Engineer: The target is a branched-chain amino acid ABC transporter from Neisseriaceae, possibly just one domain, and the site is mostly helical. The binder is a nanobody, numbered sequentially rather than by an antibody scheme.

Target sequence: MNPDYQRALQQLDELMVFFRSTGEVSCTVAEQEDIILIKLNSLKHTLKPEDTRAIHNIDRYYRRHIRHDHD

Starting nanobody: QVQLQESGGGLVQPGGSLRLSCAASGFTFSDYDMSWVRQAPGEGREWVSYITSSNGNTYYARSVKGRFTIARDNVKNTLYLLMDSLKSDDTAVYYCARHNHEDPFDPEKDHWGQGTQVTVSS

Backbone model:
Amino acid sequence: MNPDYQRALQQLDELMVFFRSTGEVSCTVAEQEDIILIKLNSLKHTLKPEDTRAIHNIDRYYRRHIRHDHD
Amino acid sequence: QVQLQESGGGLVQPGGSLRLSCAASGFTFSDYDMSWVRQAPGEGREWVSYITSSNGNTYYARSVKGRFTIARDNVKNTLYLLMDSLKSDDTAVYYCARHNHEDPFDPEKDHWGQGTQVTVSS
């Protein structure tokens, strides 16, 4: 049970919701062709607790897109 | 050392077909998501198709959906792009790409082949 790993998985879910929530026009065909959503979902299925660099980079990306922090 | 070498490009008439191959070495091919990306003269790079490592799911850009098929052979360490019903707009250099696991959001961290030219001309 790794809290950094659990946080990263939740951050990936929130990022996918964020990118899908661009309006009513975007929720179907465009999302299937959006490579960032594909990459986020793929990463969620492959991420391991020992992937510390990936976990860190997910947090950085999340802060830029969801919280807009200047870490 | 990661190496990706594309082949199978060429000159083809509209409506024709081609099969591109990407021979991979220097890494565990089955562990990585792979994609095809193309670049037409004077334009930026355009993602064409994506295939996941975990379950083999495939994804296509709207412009090629229904005409192109991405496939991987984890025994031969080879990625394929089957292109049918080719149009002049498909003319481009096609690149094989291996996606980075540690920094998945930075395309500069991905590995790219040298590309193979596809030309669709009447």
């Amino acid at each position: 049970m790794n809290p950094d790993y659990q946080r990263a998985l939740q951050q990936l879910d929130e990022l996918m919701v964020f990118f899908r929530s661009t309006g009513e026009v975007s929720c179907t065909v465009a999302e299937q062709e959006d490579i960032i959503l594909i990459k986020l979902n793929s990463l969620k299925h492959t991420l391991k607790p020992e992937d510390t660099r990936a976990i860190h980079n997910i947090d950085r990306y999340y802060r830029r897109h969801i919280r807009h922090d200047h870490d | 050392q990661v190496q990706l070498q594309e082949s199978g490009g060429g000159l083809v008439q509209p409506g024709g077909s081609l099969r591109l191959s990407c021979a991979a070495s220097g890494f565990t091919f089955s562990d990585y998501d792979m994609s095809w990306v193309r670049q037409a003269p004077g334009e930026g790079r355009e993602w064409v198709s994506y295939i996941t490592s975990s379950n083999g799911n495939t994804y296509y850009a709207r412009s090629v959906k229904g005409r192109f098929t991405i496939a991987r052979d984890n025994v031969k360490n080879t990625l394929y792009l089957l292109m049918d019903s080719l149009k002049s707009d498909d003319t481009a250099v096609y690149y094989c790409a291996r996606h980075n696991h540690e920094d998945p959001f930075d395309p500069e961290k991905d590995h790219w082949g040298q590309g193979t030219q596809v030309t669709v001309s009447s």

Analyst: All structures and binding effects here are computed, and would need experiments to confirm them.

Engineer: What about binder Tyr59 to His with Asp103 to Pro? Tyr59, in CDR2, touches target Ile38, and Asp103, in CDR3, touches target Asn57.

Analyst: The candidate ranks worse than the start, which remains our reference, the best design so far. No reliable binding geometry emerges, so contacts cannot explain why.

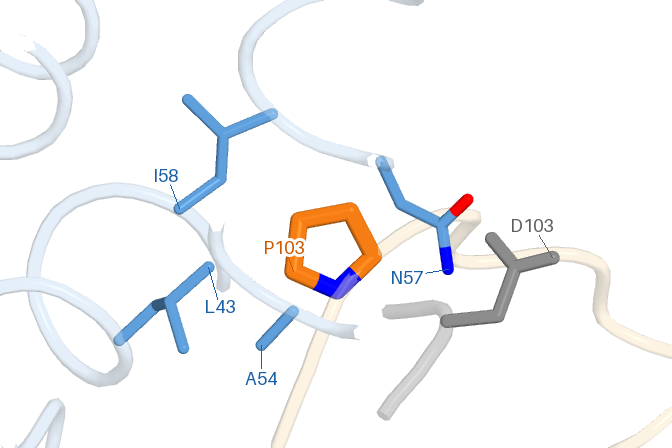
Asp103 to Pro, overlaid on the earlier pose, with the old side chain gray, the new one orange, and target Leu43, Ala54, Asn57 and Ile58 blue. In every panel, a dashed line is a polar contact in that particular model; a bond that most other predictions lack is treated as absent in the text.

Engineer: And Tyr59 to Val with His101 to Asn? Tyr59 meets target Ile38, while CDR3's His101 touches target Leu43 and Thr46 and hydrogen-bonds to Asp51.

Analyst: Predicted binding is reduced. The placement is again uncertain, and neither edit can be singled out.

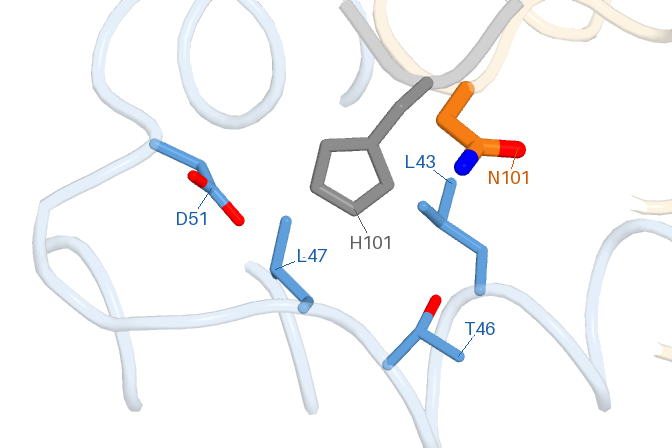
His101 to Asn, with target Leu43, Thr46, Leu47 and Asp51.

Engineer: What of Asn55 to Asp in CDR2 with Lys109 to Phe in CDR3? Neither original residue consistently touches the target.

Analyst: The pair is computed to be unfavorable. Without a dependable pose, the cause is unclear.

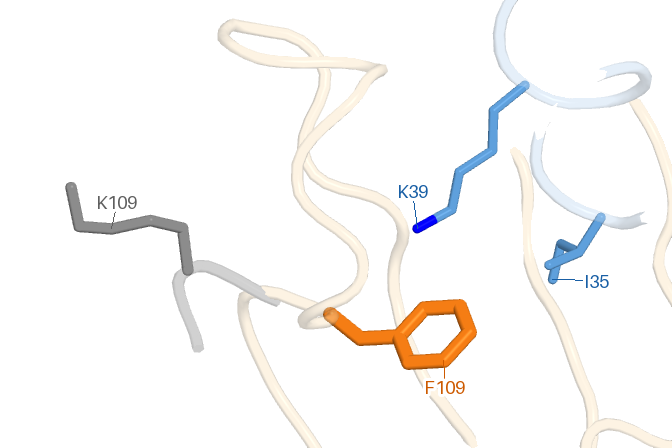
Lys109 to Phe, overlaid on the earlier pose, with target Ile35 and Lys39.

Engineer: CDR3's Asn100 also lacks a lasting contact. How does Asn100 to Asp fare?

Analyst: It is predicted to be neutral and is not kept. Asp100 finds no partner either. Nearby, binder Pro104 gains contact with target Lys39, while binder His101 leaves target Thr46.

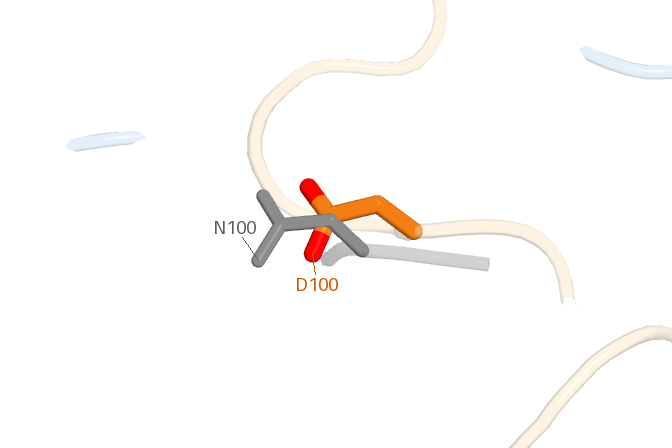
Asn100 to Asp, with no target residue close enough to draw.

Engineer: What about Thr52 to Leu with Phe105 to Leu? CDR2's Thr52 grazes target Ser42, and CDR3's Phe105 sits against target Ile36, Leu40, Ile58 and Tyr61.

Analyst: Predicted binding is essentially unchanged, so the reference stays. The pose shifts, with Leu52 brushing target Ile38 and Ser42, and Leu105 retaining target Ile36 and Tyr61. Binder Asp103 gains a hydrogen bond to target Tyr61, but binder Glu46 approaches the like-charged target Glu31. Gains and losses may cancel.

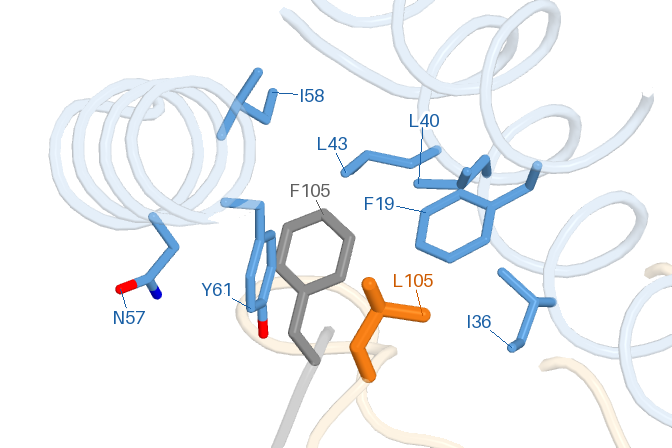
Phe105 to Leu, with target residues including Ile36, Leu40, Ile58 and Tyr61.

Engineer: And Ser54 to Tyr in CDR2? The serine only skims target Thr46.

Analyst: This is predicted to be beneficial and becomes the reference. Tyr54 hydrogen-bonds to target Asn41 and rests against Ser42 and His45. Its ring probably spans a gap that serine cannot, while still offering a hydroxyl.

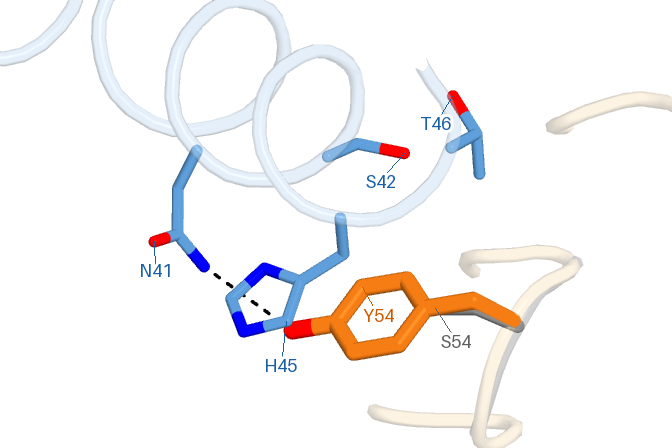
Ser54 to Tyr, with target Asn41, Ser42, His45 and Thr46.

Engineer: With that tyrosine meeting target Asn41, Ser42 and His45, what does Tyr54 to Thr do?

Analyst: It ranks worse, so Tyr54 stays. Threonine merely grazes target Thr46, suggesting that a hydroxyl without the reach is insufficient.

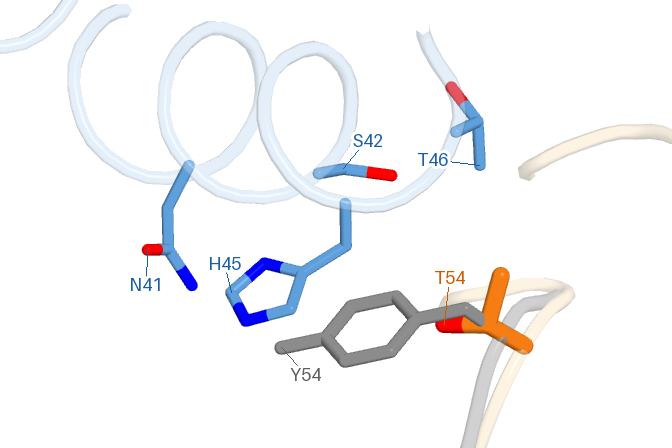
Tyr54 to Thr, with target Asn41, Ser42, His45 and Thr46.

Engineer: How about His101 to Leu with Glu102 to Ser in CDR3? His101 now touches just target Leu43. Glu102 makes a salt bridge with target Arg53 and a backbone hydrogen bond with target Asn57.

Analyst: Predicted binding is improved, and both edits enter the reference. Leu101 lies against target Lys39, Ser42 and Leu43. Ser102 loses the salt bridge but keeps the backbone bond and touches target Ala54. Binder Asp103 adds packing and a hydrogen bond with target Tyr61, and binder Phe105 reaches target Phe19. Leucine plausibly suits the nonpolar surface of target Leu43 and the Lys39 stalk, though the credit cannot be divided.

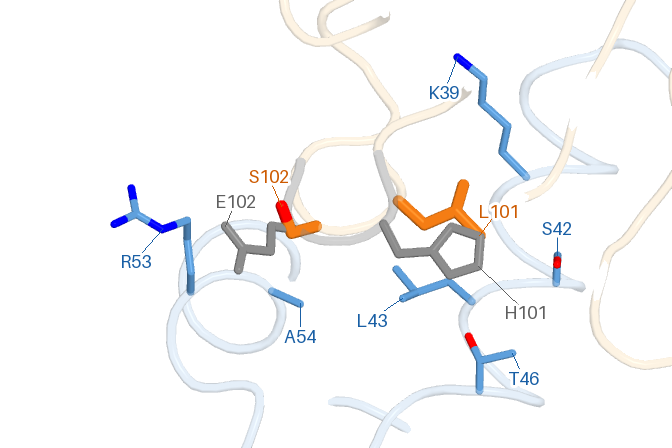
His101 to Leu and Glu102 to Ser, with target Lys39, Ser42, Leu43, Thr46, Arg53 and Ala54.

Engineer: What of Tyr54 to Ser with Asn55 to Gly? Tyr54 engages target Asn41, Ser42 and His45, while Asn55 has no regular partner.

Analyst: This is predicted to be deleterious and is dropped. Neither new residue holds a contact. Binder Ser102 also loses target Ala54, and binder Asp103 loses target Tyr61. Removing the ring is a likely cause, though glycine's flexibility may contribute.

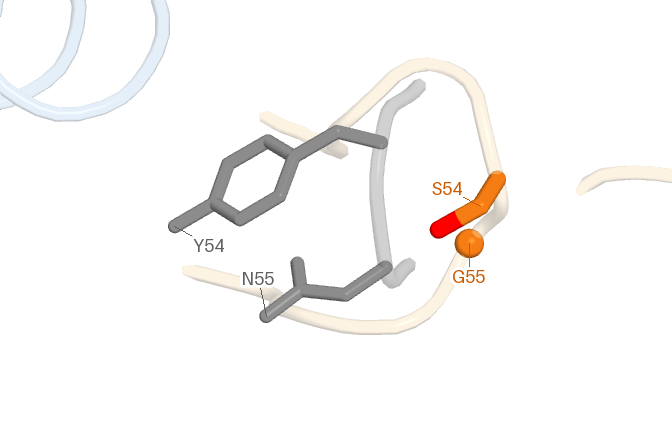
Tyr54 to Ser and Asn55 to Gly, with the old binder overlaid on the new pose and no target residue near enough to draw.

Engineer: Asn100 still has no stable contact. What does Asn100 to Asp do in this reference?

Analyst: It ranks about the same and is left out. The aspartate also stays unengaged, which may explain the indifference.

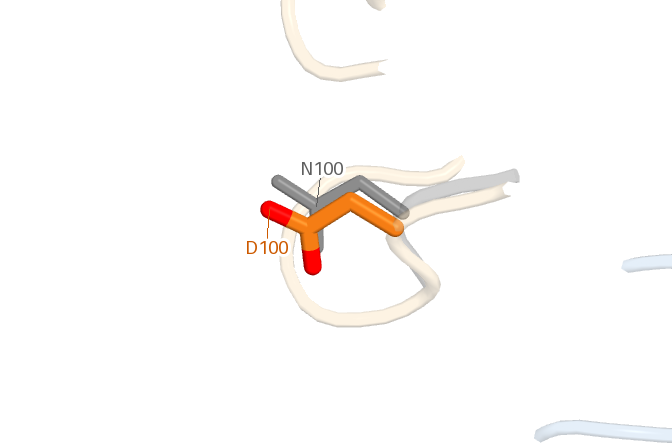
Asn100 to Asp, with no target residue within drawing range.

Engineer: And Tyr59 to Leu alone, where the ring meets target Ile38?

Analyst: It is computed to be unfavorable, so Tyr59 remains. Leu59 touches target Asp34, Ile35 and Ile38, but the binder shifts. Its Tyr50 loses target Ile35, and its Leu101 loses target Lys39 and Ser42. The local gain seems to cost packing elsewhere.

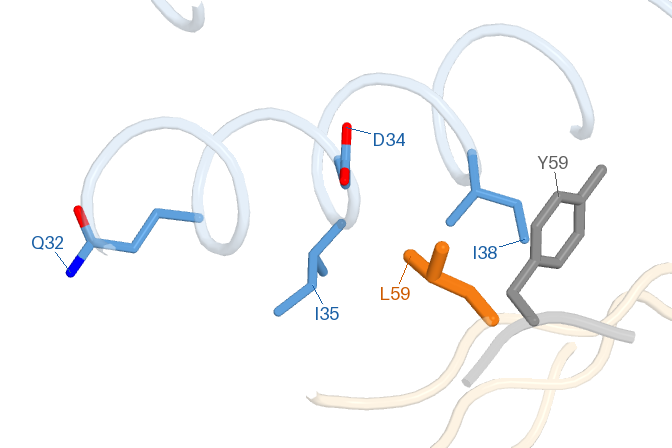
Tyr59 to Leu, with target Gln32, Asp34, Ile35 and Ile38.

Engineer: What about Tyr50 to Val with His99 to Asp? CDR2's Tyr50 covers target Ile35, Ile38 and Lys39, and CDR3's His99 touches that same lysine.

Analyst: The candidate ranks far worse and is discarded. Asp99 forms a salt bridge with target Lys39, but Val50 reaches only Ile38. The pose moves, and binder Leu101 loses target Lys39, Ser42 and Leu43. The charge pair apparently cannot replace so much packing.

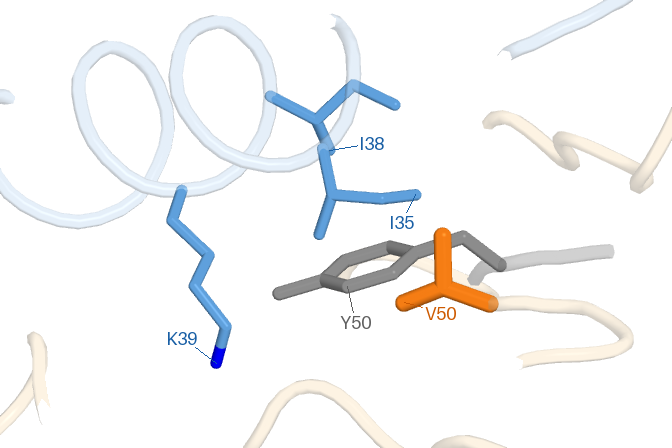
Tyr50 to Val, with target Ile35, Ile38 and Lys39.

Engineer: And the binder's own Asn57 to Asp in CDR2, with Glu108 to Ser in CDR3? Neither has a persistent target contact.

Analyst: Predicted binding is about unchanged, and the reference stands. Framework Trp47 picks up target Ile38, but both new residues remain unengaged, probably explaining the neutrality.

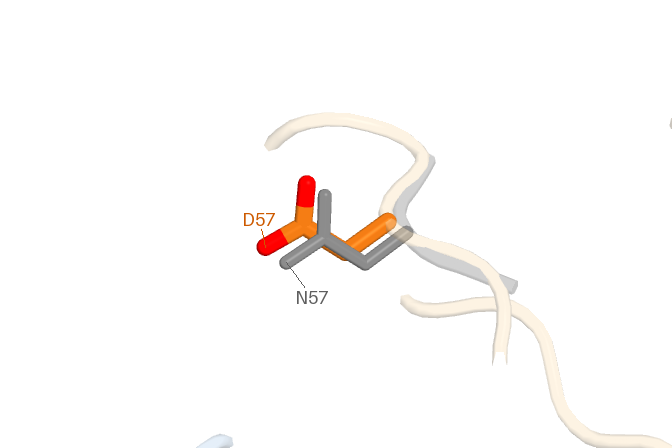
Binder Asn57 to Asp, with no target residue close enough to show.

Engineer: How about Asp103 to Gln with Phe105 to Ala? Asp103 touches target Asn57 and Tyr61, hydrogen-bonds to the latter and forms a salt bridge with Arg60. Phe105 contacts target Phe19, Ile36, Leu40 and Tyr61.

Analyst: Predicted binding is reduced, so neither is kept. Gln103 only brushes target Asn57 and Tyr61. Ala105 retains target Ile36 and Tyr61, adding a backbone hydrogen bond to the latter, but loses Phe19 and Leu40. Binder Ser102 loses its backbone bond too. Alanine may underfill this hydrophobic patch, though either edit could be responsible.

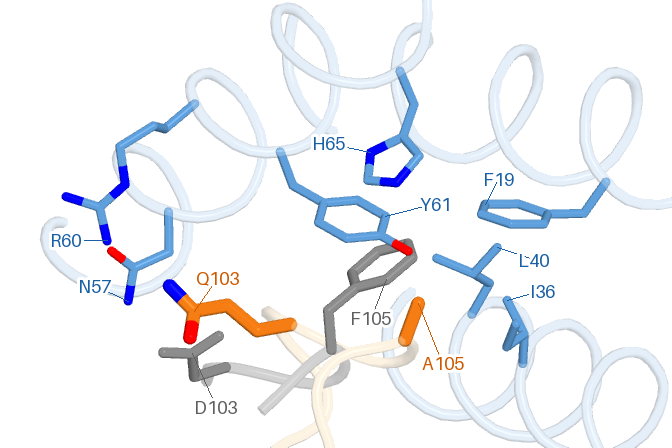
Phe105 to Ala and Asp103 to Gln, with target residues including Phe19, Ile36, Leu40, Asn57, Arg60 and Tyr61.

Engineer: What of Tyr50 to Gln with Leu101 to Gln? Tyr50 rests on target Ile35, Ile38 and Lys39, and Leu101 on target Lys39, Ser42 and Leu43.

Analyst: The pair is predicted to be strongly deleterious and is set aside. Gln50 hardly reaches target Ile35 and Ile38, and Gln101 just skims target Leu43. Polar amides are probably poor partners for these nonpolar side chains.

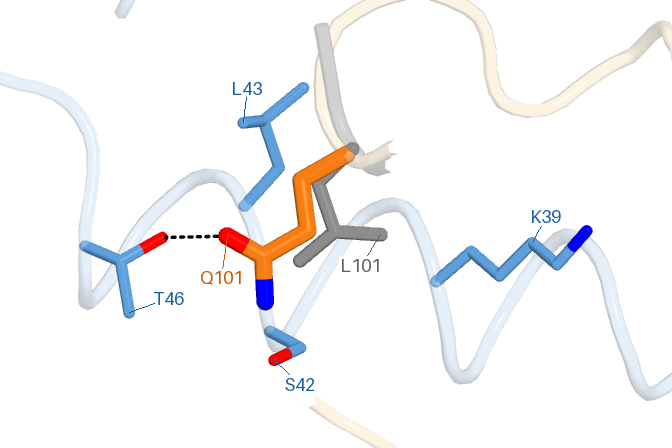
Leu101 to Gln, with target Lys39, Ser42, Leu43 and Thr46.

Engineer: And His99 to Leu with Asp103 to Tyr? His99 touches target Lys39, while Asp103 engages target Asn57, Arg60 and Tyr61.

Analyst: This ranks better and becomes the reference. Leu99 keeps target Lys39, and Tyr103 lies against target Arg53 and Asn57, giving up the aspartate's salt bridge and hydrogen bond. Framework Trp47 and Arg62 gain target Ile38 and Glu31 respectively, and binder Pro104 trades target Leu43 for Leu40. Packing along the lysine and arginine side chains may outweigh the lost polar bonds, but neither edit is isolated.

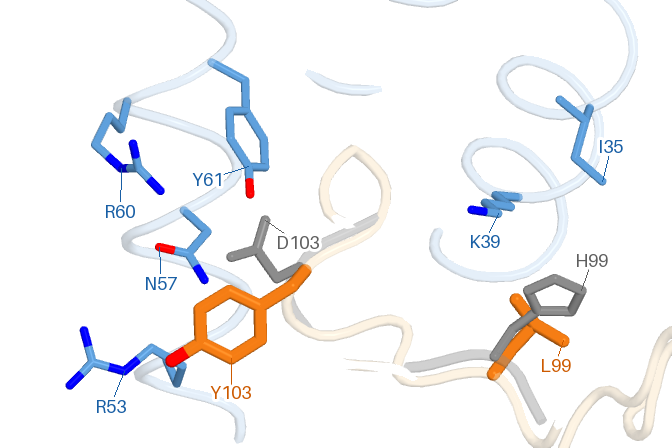
Asp103 to Tyr and His99 to Leu, with target Ile35, Lys39, Arg53, Asn57, Arg60 and Tyr61.

Engineer: Which design is best overall?

Analyst: That one, carrying Ser54 to Tyr, His99 to Leu, His101 to Leu, Glu102 to Ser and Asp103 to Tyr. It ranks far better than the start, with moderate confidence in its predicted interface.

Final nanobody: QVQLQESGGGLVQPGGSLRLSCAASGFTFSDYDMSWVRQAPGEGREWVSYITSYNGNTYYARSVKGRFTIARDNVKNTLYLLMDSLKSDDTAVYYCARLNLSYPFDPEKDHWGQGTQVTVSS

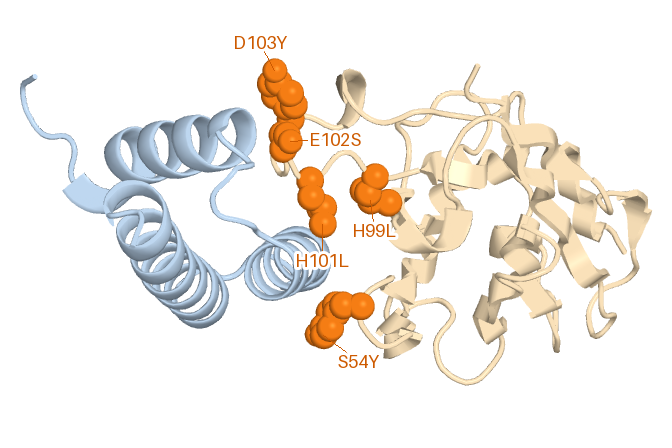
The final complex, with the target pale blue, the binder pale orange and side chains that differ from the start as orange spheres.

Engineer: What does this target want from a binder?

Analyst: The predictions favor aromatic and nonpolar packing along its helices. In CDR2, that means Tyr54 reaching target Asn41, Ser42 and His45, Tyr50 covering target Ile35, Ile38 and Lys39, and Tyr59 beside target Ile38, supported by framework Trp47. In CDR3, they favor Leu99 and Leu101 around target Lys39, a small Ser102, Tyr103 against target Arg53, and a bulky hydrophobic residue at 105. Only positions 54 and 59 have those preferences tested singly.

The predictions argue against shortening those two tyrosines, and against combinations that shrink 50, strip 105 to alanine, or put amides at 50 or 101. They show no gain from adding acids at noncontacting positions, or from buying a salt bridge at the cost of packing.